The target is the divalent-cation tolerance protein CutA from Streptosporangiaceae.

Target sequence: MAIPTPDIAEQIISTLINNRLAAAAHLVGPITSVYWWRGEINRAEEWLLVVKTTAERFDELAGVIRELHPYEVPQIVAVPLVAGTADYLEWIRRETSPEPGV

Starting minibinder: SESPREFQRRMVDRQLDYFREFFGKDKNRPFEIIIRYPAALLDAEGLSDEELVERGGPAYLSFGLADPKTGKIYTARSEAEFDAAIAEILANN

Here is the predicted structure of the unmutated complex.
Amino acid sequence: MAIPTPDIAEQIISTLINNRLAAAAHLVGPITSVYWWRGEINRAEEWLLVVKTTAERFDELAGVIRELHPYEVPQIVAVPLVAGTADYLEWIRRETSPEPGV
Amino acid sequence: SESPREFQRRMVDRQLDYFREFFGKDKNRPFEIIIRYPAALLDAEGLSDEELVERGGPAYLSFGLADPKTGKIYTARSEAEFDAAIAEILANN
Repeated sequence: MAIPTPDIAEQIISTLINNRLAAAAHLVGPITSVYWWRGEINRAEEWLLVVKTTAERFDELAGVIRELHPYEVPQIVAVPLVAGTADYLEWIRRETSPEPGV
Repeated sequence: SESPREFQRRMVDRQLDYFREFFGKDKNRPFEIIIRYPAALLDAEGLSDEELVERGGPAYLSFGLADPKTGKIYTARSEAEFDAAIAEILANN
């Protein structure tokens, strides 16, 4: 049975993209996570939201995530992009500028 | 005393402060934000603290930090582990 796309993630994506807080957002799921928890192997279904952005936009982006999450903030990890093609990295910078270039 | 919800929120706030401190200094630095959203929390309205911890598991009570120099990810499951990860990252940077 297919698990439906979470409505809250779609709302977050729309807000982040429309306000230039992200250059791209990827909703990945459903996935199965397998992990040790309290001495046992556990399985959980999860969704991953992957957002490409810049540090300039981080405070506003974090605020949107906290405001749109109905009750709890999900686990967040930020990972620097240490390498990439120059055009792609510049595109991320451009699309997350408050006044993107014409 | 501090409830699980209060602890989780406070640690997320510390995590966000860390990201701002280490990534925000270079305003143009591109990065990815990865958010784990357990399916069991999609309709978490009205859940008790205990139910949130049970349903969310490590996605709810573990906190990721990335070394801005290397990209190495630390996963902290307590404030002591969080503090130790911060100290190790600072020593590397």

All structures here are computed, and the effect of each change is judged from predictions rather than measurements.

## Design 1: R36P, L42S, D67L

In the starting binder, strand residue R36 forms a salt bridge with target E46, packs against L48 and hydrogen-bonds to Q75. Binder L42 touches target P6, while D67 has no lasting contact. With all three replaced, the design ranks much lower and cannot be placed reliably on the target. Proline lacks both arginine's charge and a backbone NH for strand pairing, making R36P a plausible but unproven cause.

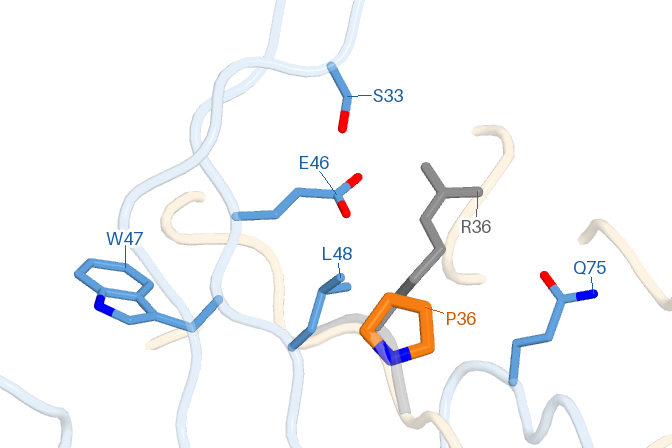
R36P beside target E46, L48 and Q75, with the old side chain gray, the new one orange and target residues blue. The close-ups each come from a single predicted structure, whose polar contacts are dashed; only those that persist from model to model count as bonds in the text.

## Design 2: P30V, P38I

These changes replace two prolines in the binder's first strand. P30 lies against target L81, L89, I92 and R93, whereas P38 only grazes target E45 and E46. The pair is predicted to be strongly deleterious. No dependable binding mode emerges, though losing two rigid residues may loosen the strand.

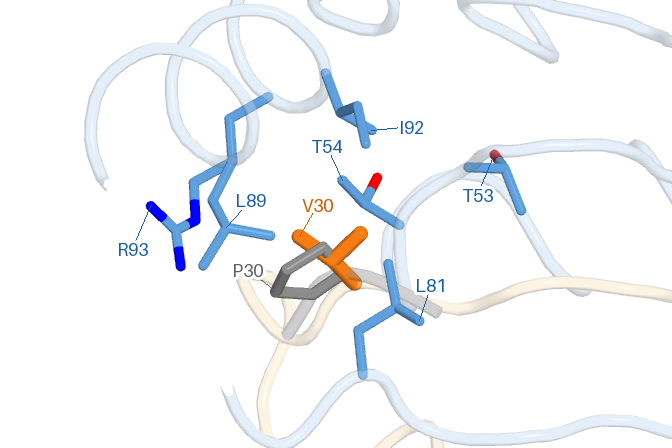
P30V with target L81, L89, I92 and R93.

## Design 3: R9W, K69Q

R9, in the binder's first helix, sits against the like-charged target R66, and binder K69 is away from the interface. The design ranks lower. W9 packs against target I65, R66 and I76, but the salt bridge from binder R5 to target E72 disappears, along with packing by binder V12 and L16. The bulky ring may displace the helix, although Q69, still without contacts, could also contribute.

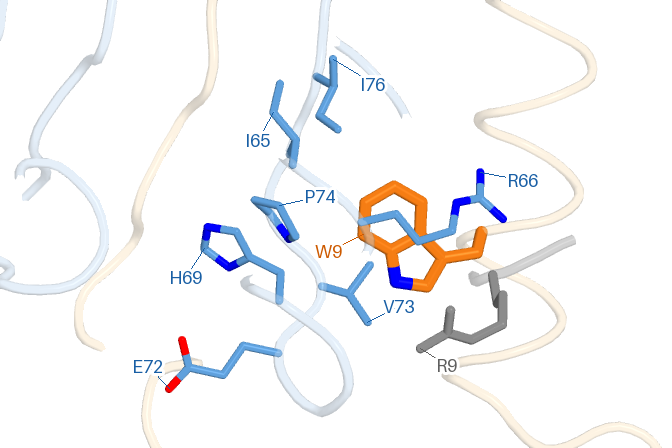
R9W with target I65, R66, E72 and I76.

## Design 4: R29I, I35L

Binder loop residue R29 makes a backbone hydrogen bond with target A55. Strand residue I35 pairs with target L49 and nestles among L49, I65, P74 and I76. This design ranks below the parent, and its placement is too uncertain to give contacts. Leucine generally suits strands less well than β-branched isoleucine, but the two changes cannot be separated.

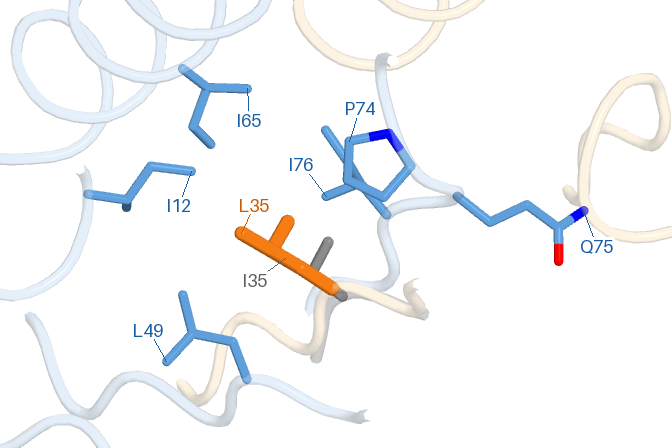
I35L among target L49, I65, P74 and I76.

## Design 5: G71A

G71, in the binder's third strand, has no persistent contact with the target. Adding a methyl group is predicted to be beneficial, and this design becomes the parent. A71 touches target P80, while binder I34 and A66 gain packing against target V77 and V79. Alanine probably fills a small gap and steadies the backbone.

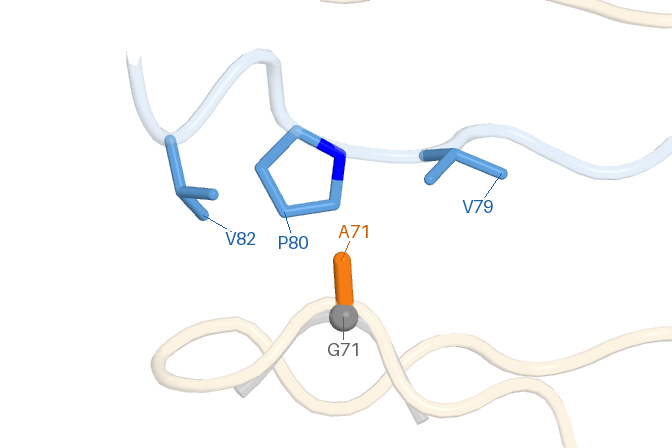
G71A near target V79, P80 and V82.

## Design 6: R29A, P30V, P38I

The two proline changes are now combined with alanine at binder R29, whose backbone bonds to target A55. The result ranks far below the parent. A29 keeps that bond, V30 exchanges target L89 for R93, and I38 reaches target P74. Binder A71 loses target P80 and A59 loses its backbone bond to target Q75, suggesting a shift that spreads beyond the changed sites.

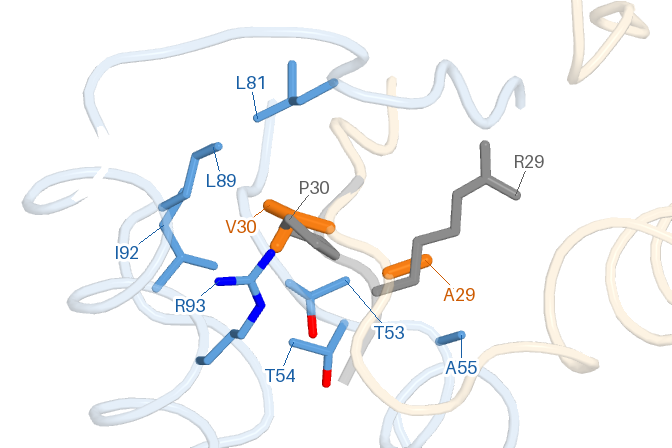
P30V and R29A with target A55, L81, L89, I92 and R93.

## Design 7: G57R

Binder G57 lies in a loop that just brushes target W37. Arginine here is predicted to be strongly deleterious. It packs against W37, but the contacts from binder I34 and A71 to target V77 and P80 vanish. The loop may need glycine's small size or flexibility.

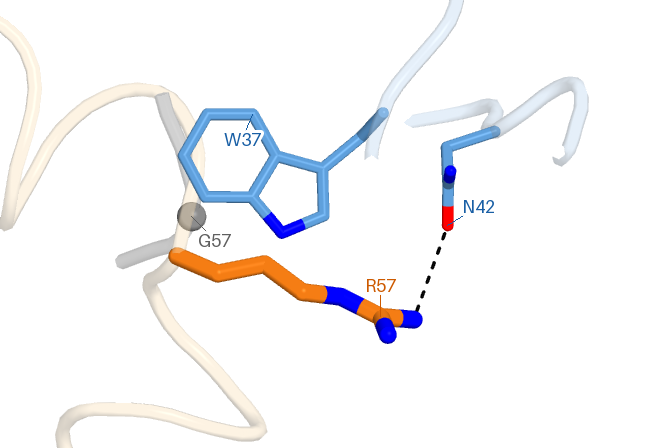
G57R beside target W37 and N42.

## Design 8: R29A, L61F

Binder R29 holds target A55 through its backbone, and loop residue L61 makes no regular contact. The design ranks higher, so both changes are carried forward. A29 preserves the backbone bond and F61 packs against target W37. Nearby, the backbones of binder V53 and P58 gain hydrogen bonds to target W37 and Q75. Aromatic packing may organize this region, although neither change is tested alone.

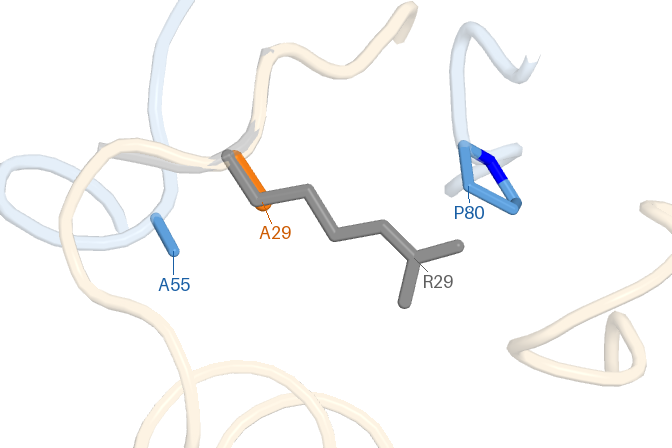
R29A near target A55 and P80.

## Design 9: P30V

The only change is at binder P30, which in this parent bonds to the backbone of target L81 and touches L81 and L89. The design ranks much lower. V30 retains these contacts and adds target I92 and R93, yet binder A71 and Y60 lose target P80 and V73. Proline's value probably lies in shaping the start of the strand, and this change could account for much of the loss in designs 2 and 6.

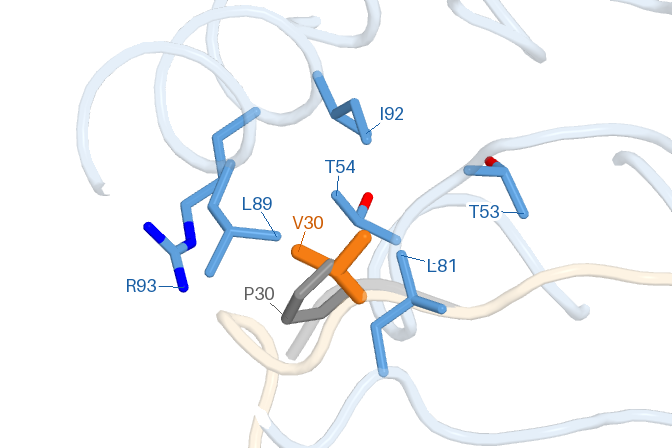
P30V with target T53, L81, L89, I92 and R93.

## Design 10: P30V, Y37F

Valine at binder position 30 is joined by removal of the hydroxyl from binder Y37, which pairs with target W47 and packs against W47, L49, H69 and P74. The combination is predicted to be strongly deleterious. F37 leaves H69 and P74 for target I8, A9 and I12, and binder A71 again loses target P80. Since P30V is costly alone, this says little about Y37F.

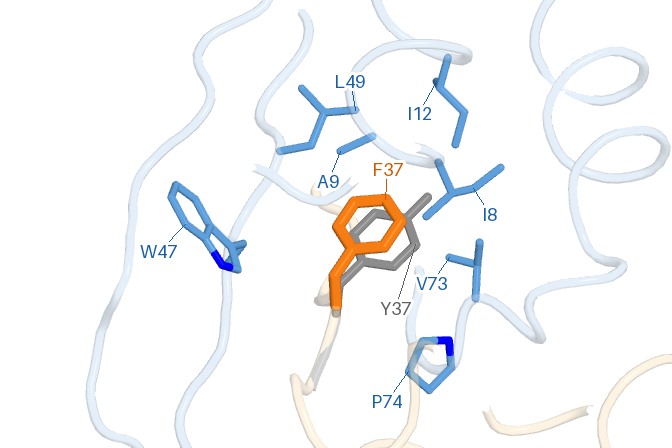
Y37F with target I8, A9, I12, W47, L49 and P74.

## Design 11: Q8L

Q8, in the binder's first helix, rests against target E72 and hydrogen-bonds to the backbone of V73. With leucine, the design falls far below the parent. L8 makes only glancing contact with V73, and binder V53 and P58 lose their hydrogen bonds to the target. Leucine's side chain cannot replace the amide's bond, which likely anchors the helix.

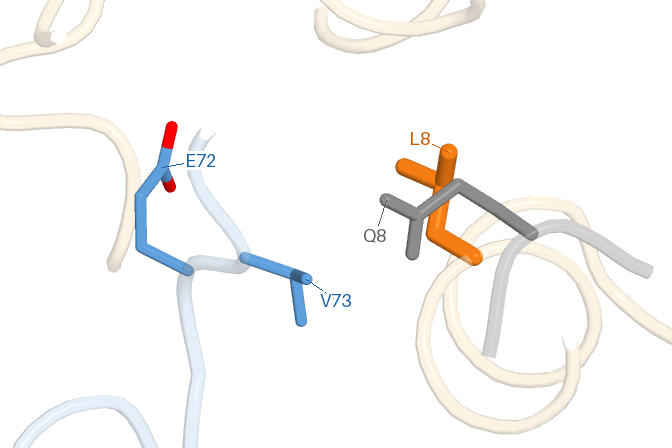
Q8L beside target E72 and V73.

## Design 12: Y37F, L90E

Binder Y37, lying against target W47, L49, H69 and P74, changes together with L90, a third-helix residue outside the interface. This design ranks much lower. F37 trades P74 for target I12, and E90 makes no contact. A charge at position 90 might disturb the binder's own fold, which the interface contacts cannot show.

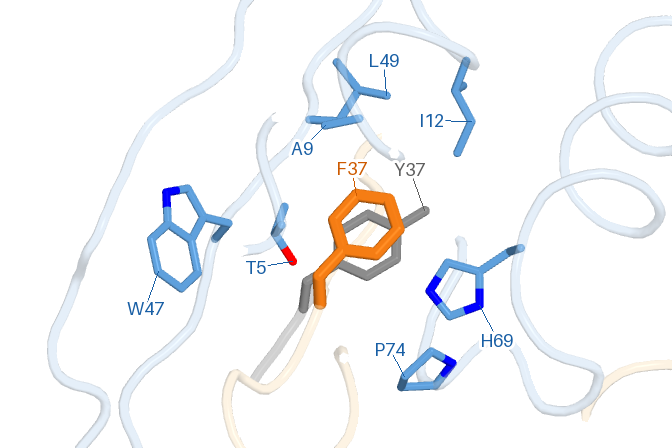
Y37F with target I12, W47, L49, H69 and P74.

## Design 13: L16T, Y37F, A59Y

Y37F is now accompanied by changes at binder L16, which packs against target F58, A62 and R66, and A59, which shares a backbone bond with target Q75. Together they are predicted to be strongly deleterious. T16 keeps only F58, F37 again leaves target P74, and Y59 reaches target Y35 and E46. Threonine may be too small and polar for its site, but any of the three could contribute.

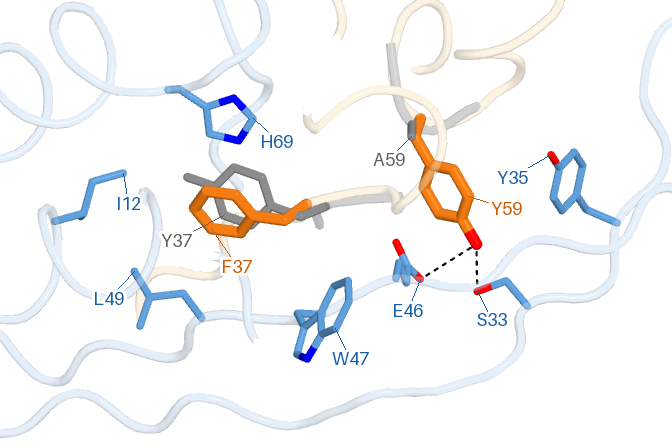
Y37F and A59Y with target I12, Y35, E46, L49 and H69.

## Design 14: F23Y, E32Y

In the binder, helix residue F23 touches target A78, while strand residue E32 packs against target V50 and forms a salt bridge with K52. The double change ranks far lower. Y23 hydrogen-bonds to the backbone of A78, and Y32 extends its packing to target V79 and L81. These gains may not repay the lost charge pairs with K52 and between binder R5 and target E72.

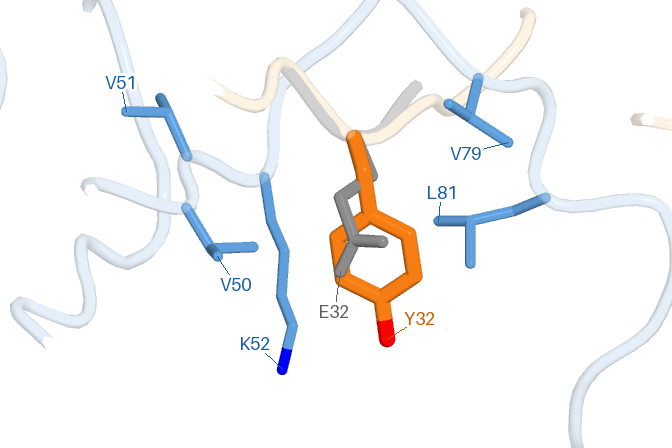
E32Y with target V50, K52, V79 and L81.

## Design 15: Y37F

Here binder Y37, the neighbour of target W47, L49, H69 and P74, changes alone. The design ranks lower, though less severely than the combinations containing Y37F. F37 keeps its backbone bond but, as in each earlier case, leaves P74 and touches target I12. The hydroxyl probably helps orient the ring toward H69 and P74.

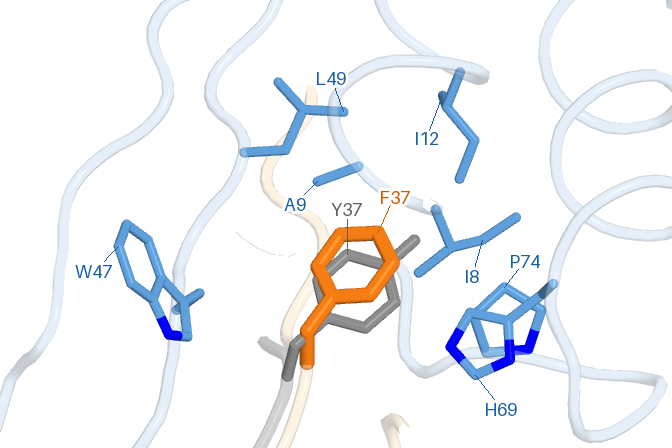
Y37F among target I12, W47, L49, H69 and P74.

## Design 16: F19M, E45Q, E54D

F19, in the binder's first helix, packs against target F58, V77 and A78. Binder E45 has no stable contact, and binder E54 skims target W37 and R38. The changes are predicted to be beneficial, and all are kept. M19 adds target I76 to its contacts, D54 forms a salt bridge with R38, and Q45 stays clear of the target. Flexible methionine and shorter aspartate may each fit better, but their contributions are unresolved.

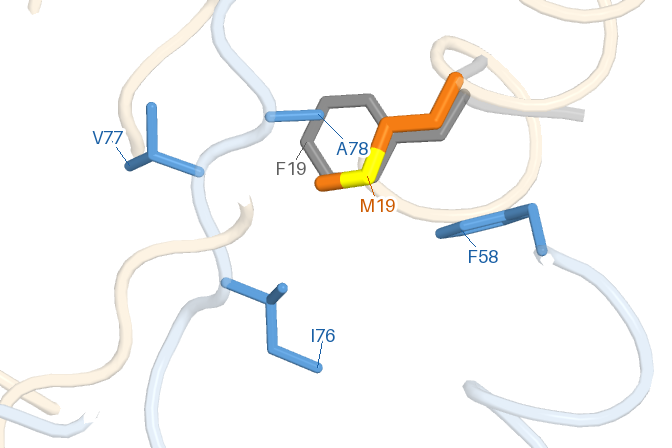
F19M against target F58, I76, V77 and A78.

## What the predictions favor

Design 16 is the best overall, ranking far above the start with a confidently predicted interface. It carries F19M, R29A, E45Q, E54D, L61F and G71A.

Final sequence: SESPREFQRRMVDRQLDYMREFFGKDKNAPFEIIIRYPAALLDAQGLSDEELVDRGGPAYFSFGLADPKTAKIYTARSEAEFDAAIAEILANN

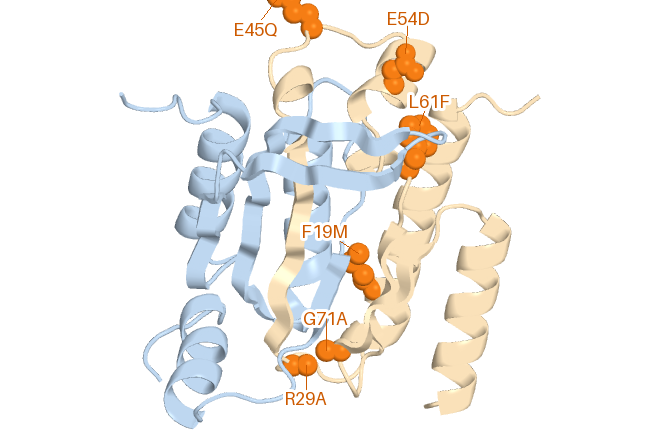
The final complex, with the target pale blue, the binder pale orange and side chains that differ from the start as orange spheres.

The predictions favor a binder strand, residues 30 to 37, that pairs through its backbone with target strands on both sides. It does best with proline at 30 and tyrosine at 37, which hydrogen-bonds to target H69 in the final model. Hydrophobic F31, I33 and I35 cover target F58, A78 and L49, while E32 and R36 complement target K52 and E46, although none of these five is tested alone.

Along the first helix, the favored pattern is Q8 bonding to the backbone of target V73, hydrophobic L16 and M19 against target F58, and R5, D13 and R20 opposite target E72, R66 and D59. Elsewhere, the best design places small A71 against target P80, aromatic F61 against target W37 and acidic D54 beside target R38.

The predictions disfavor P30V, Q8L, G57R and Y37F individually, and give more tentative warnings against proline at 36, tryptophan at 9 and losing the charge at 32. Extra local packing often accompanies a lower rank when backbone shape or polar anchors are sacrificed.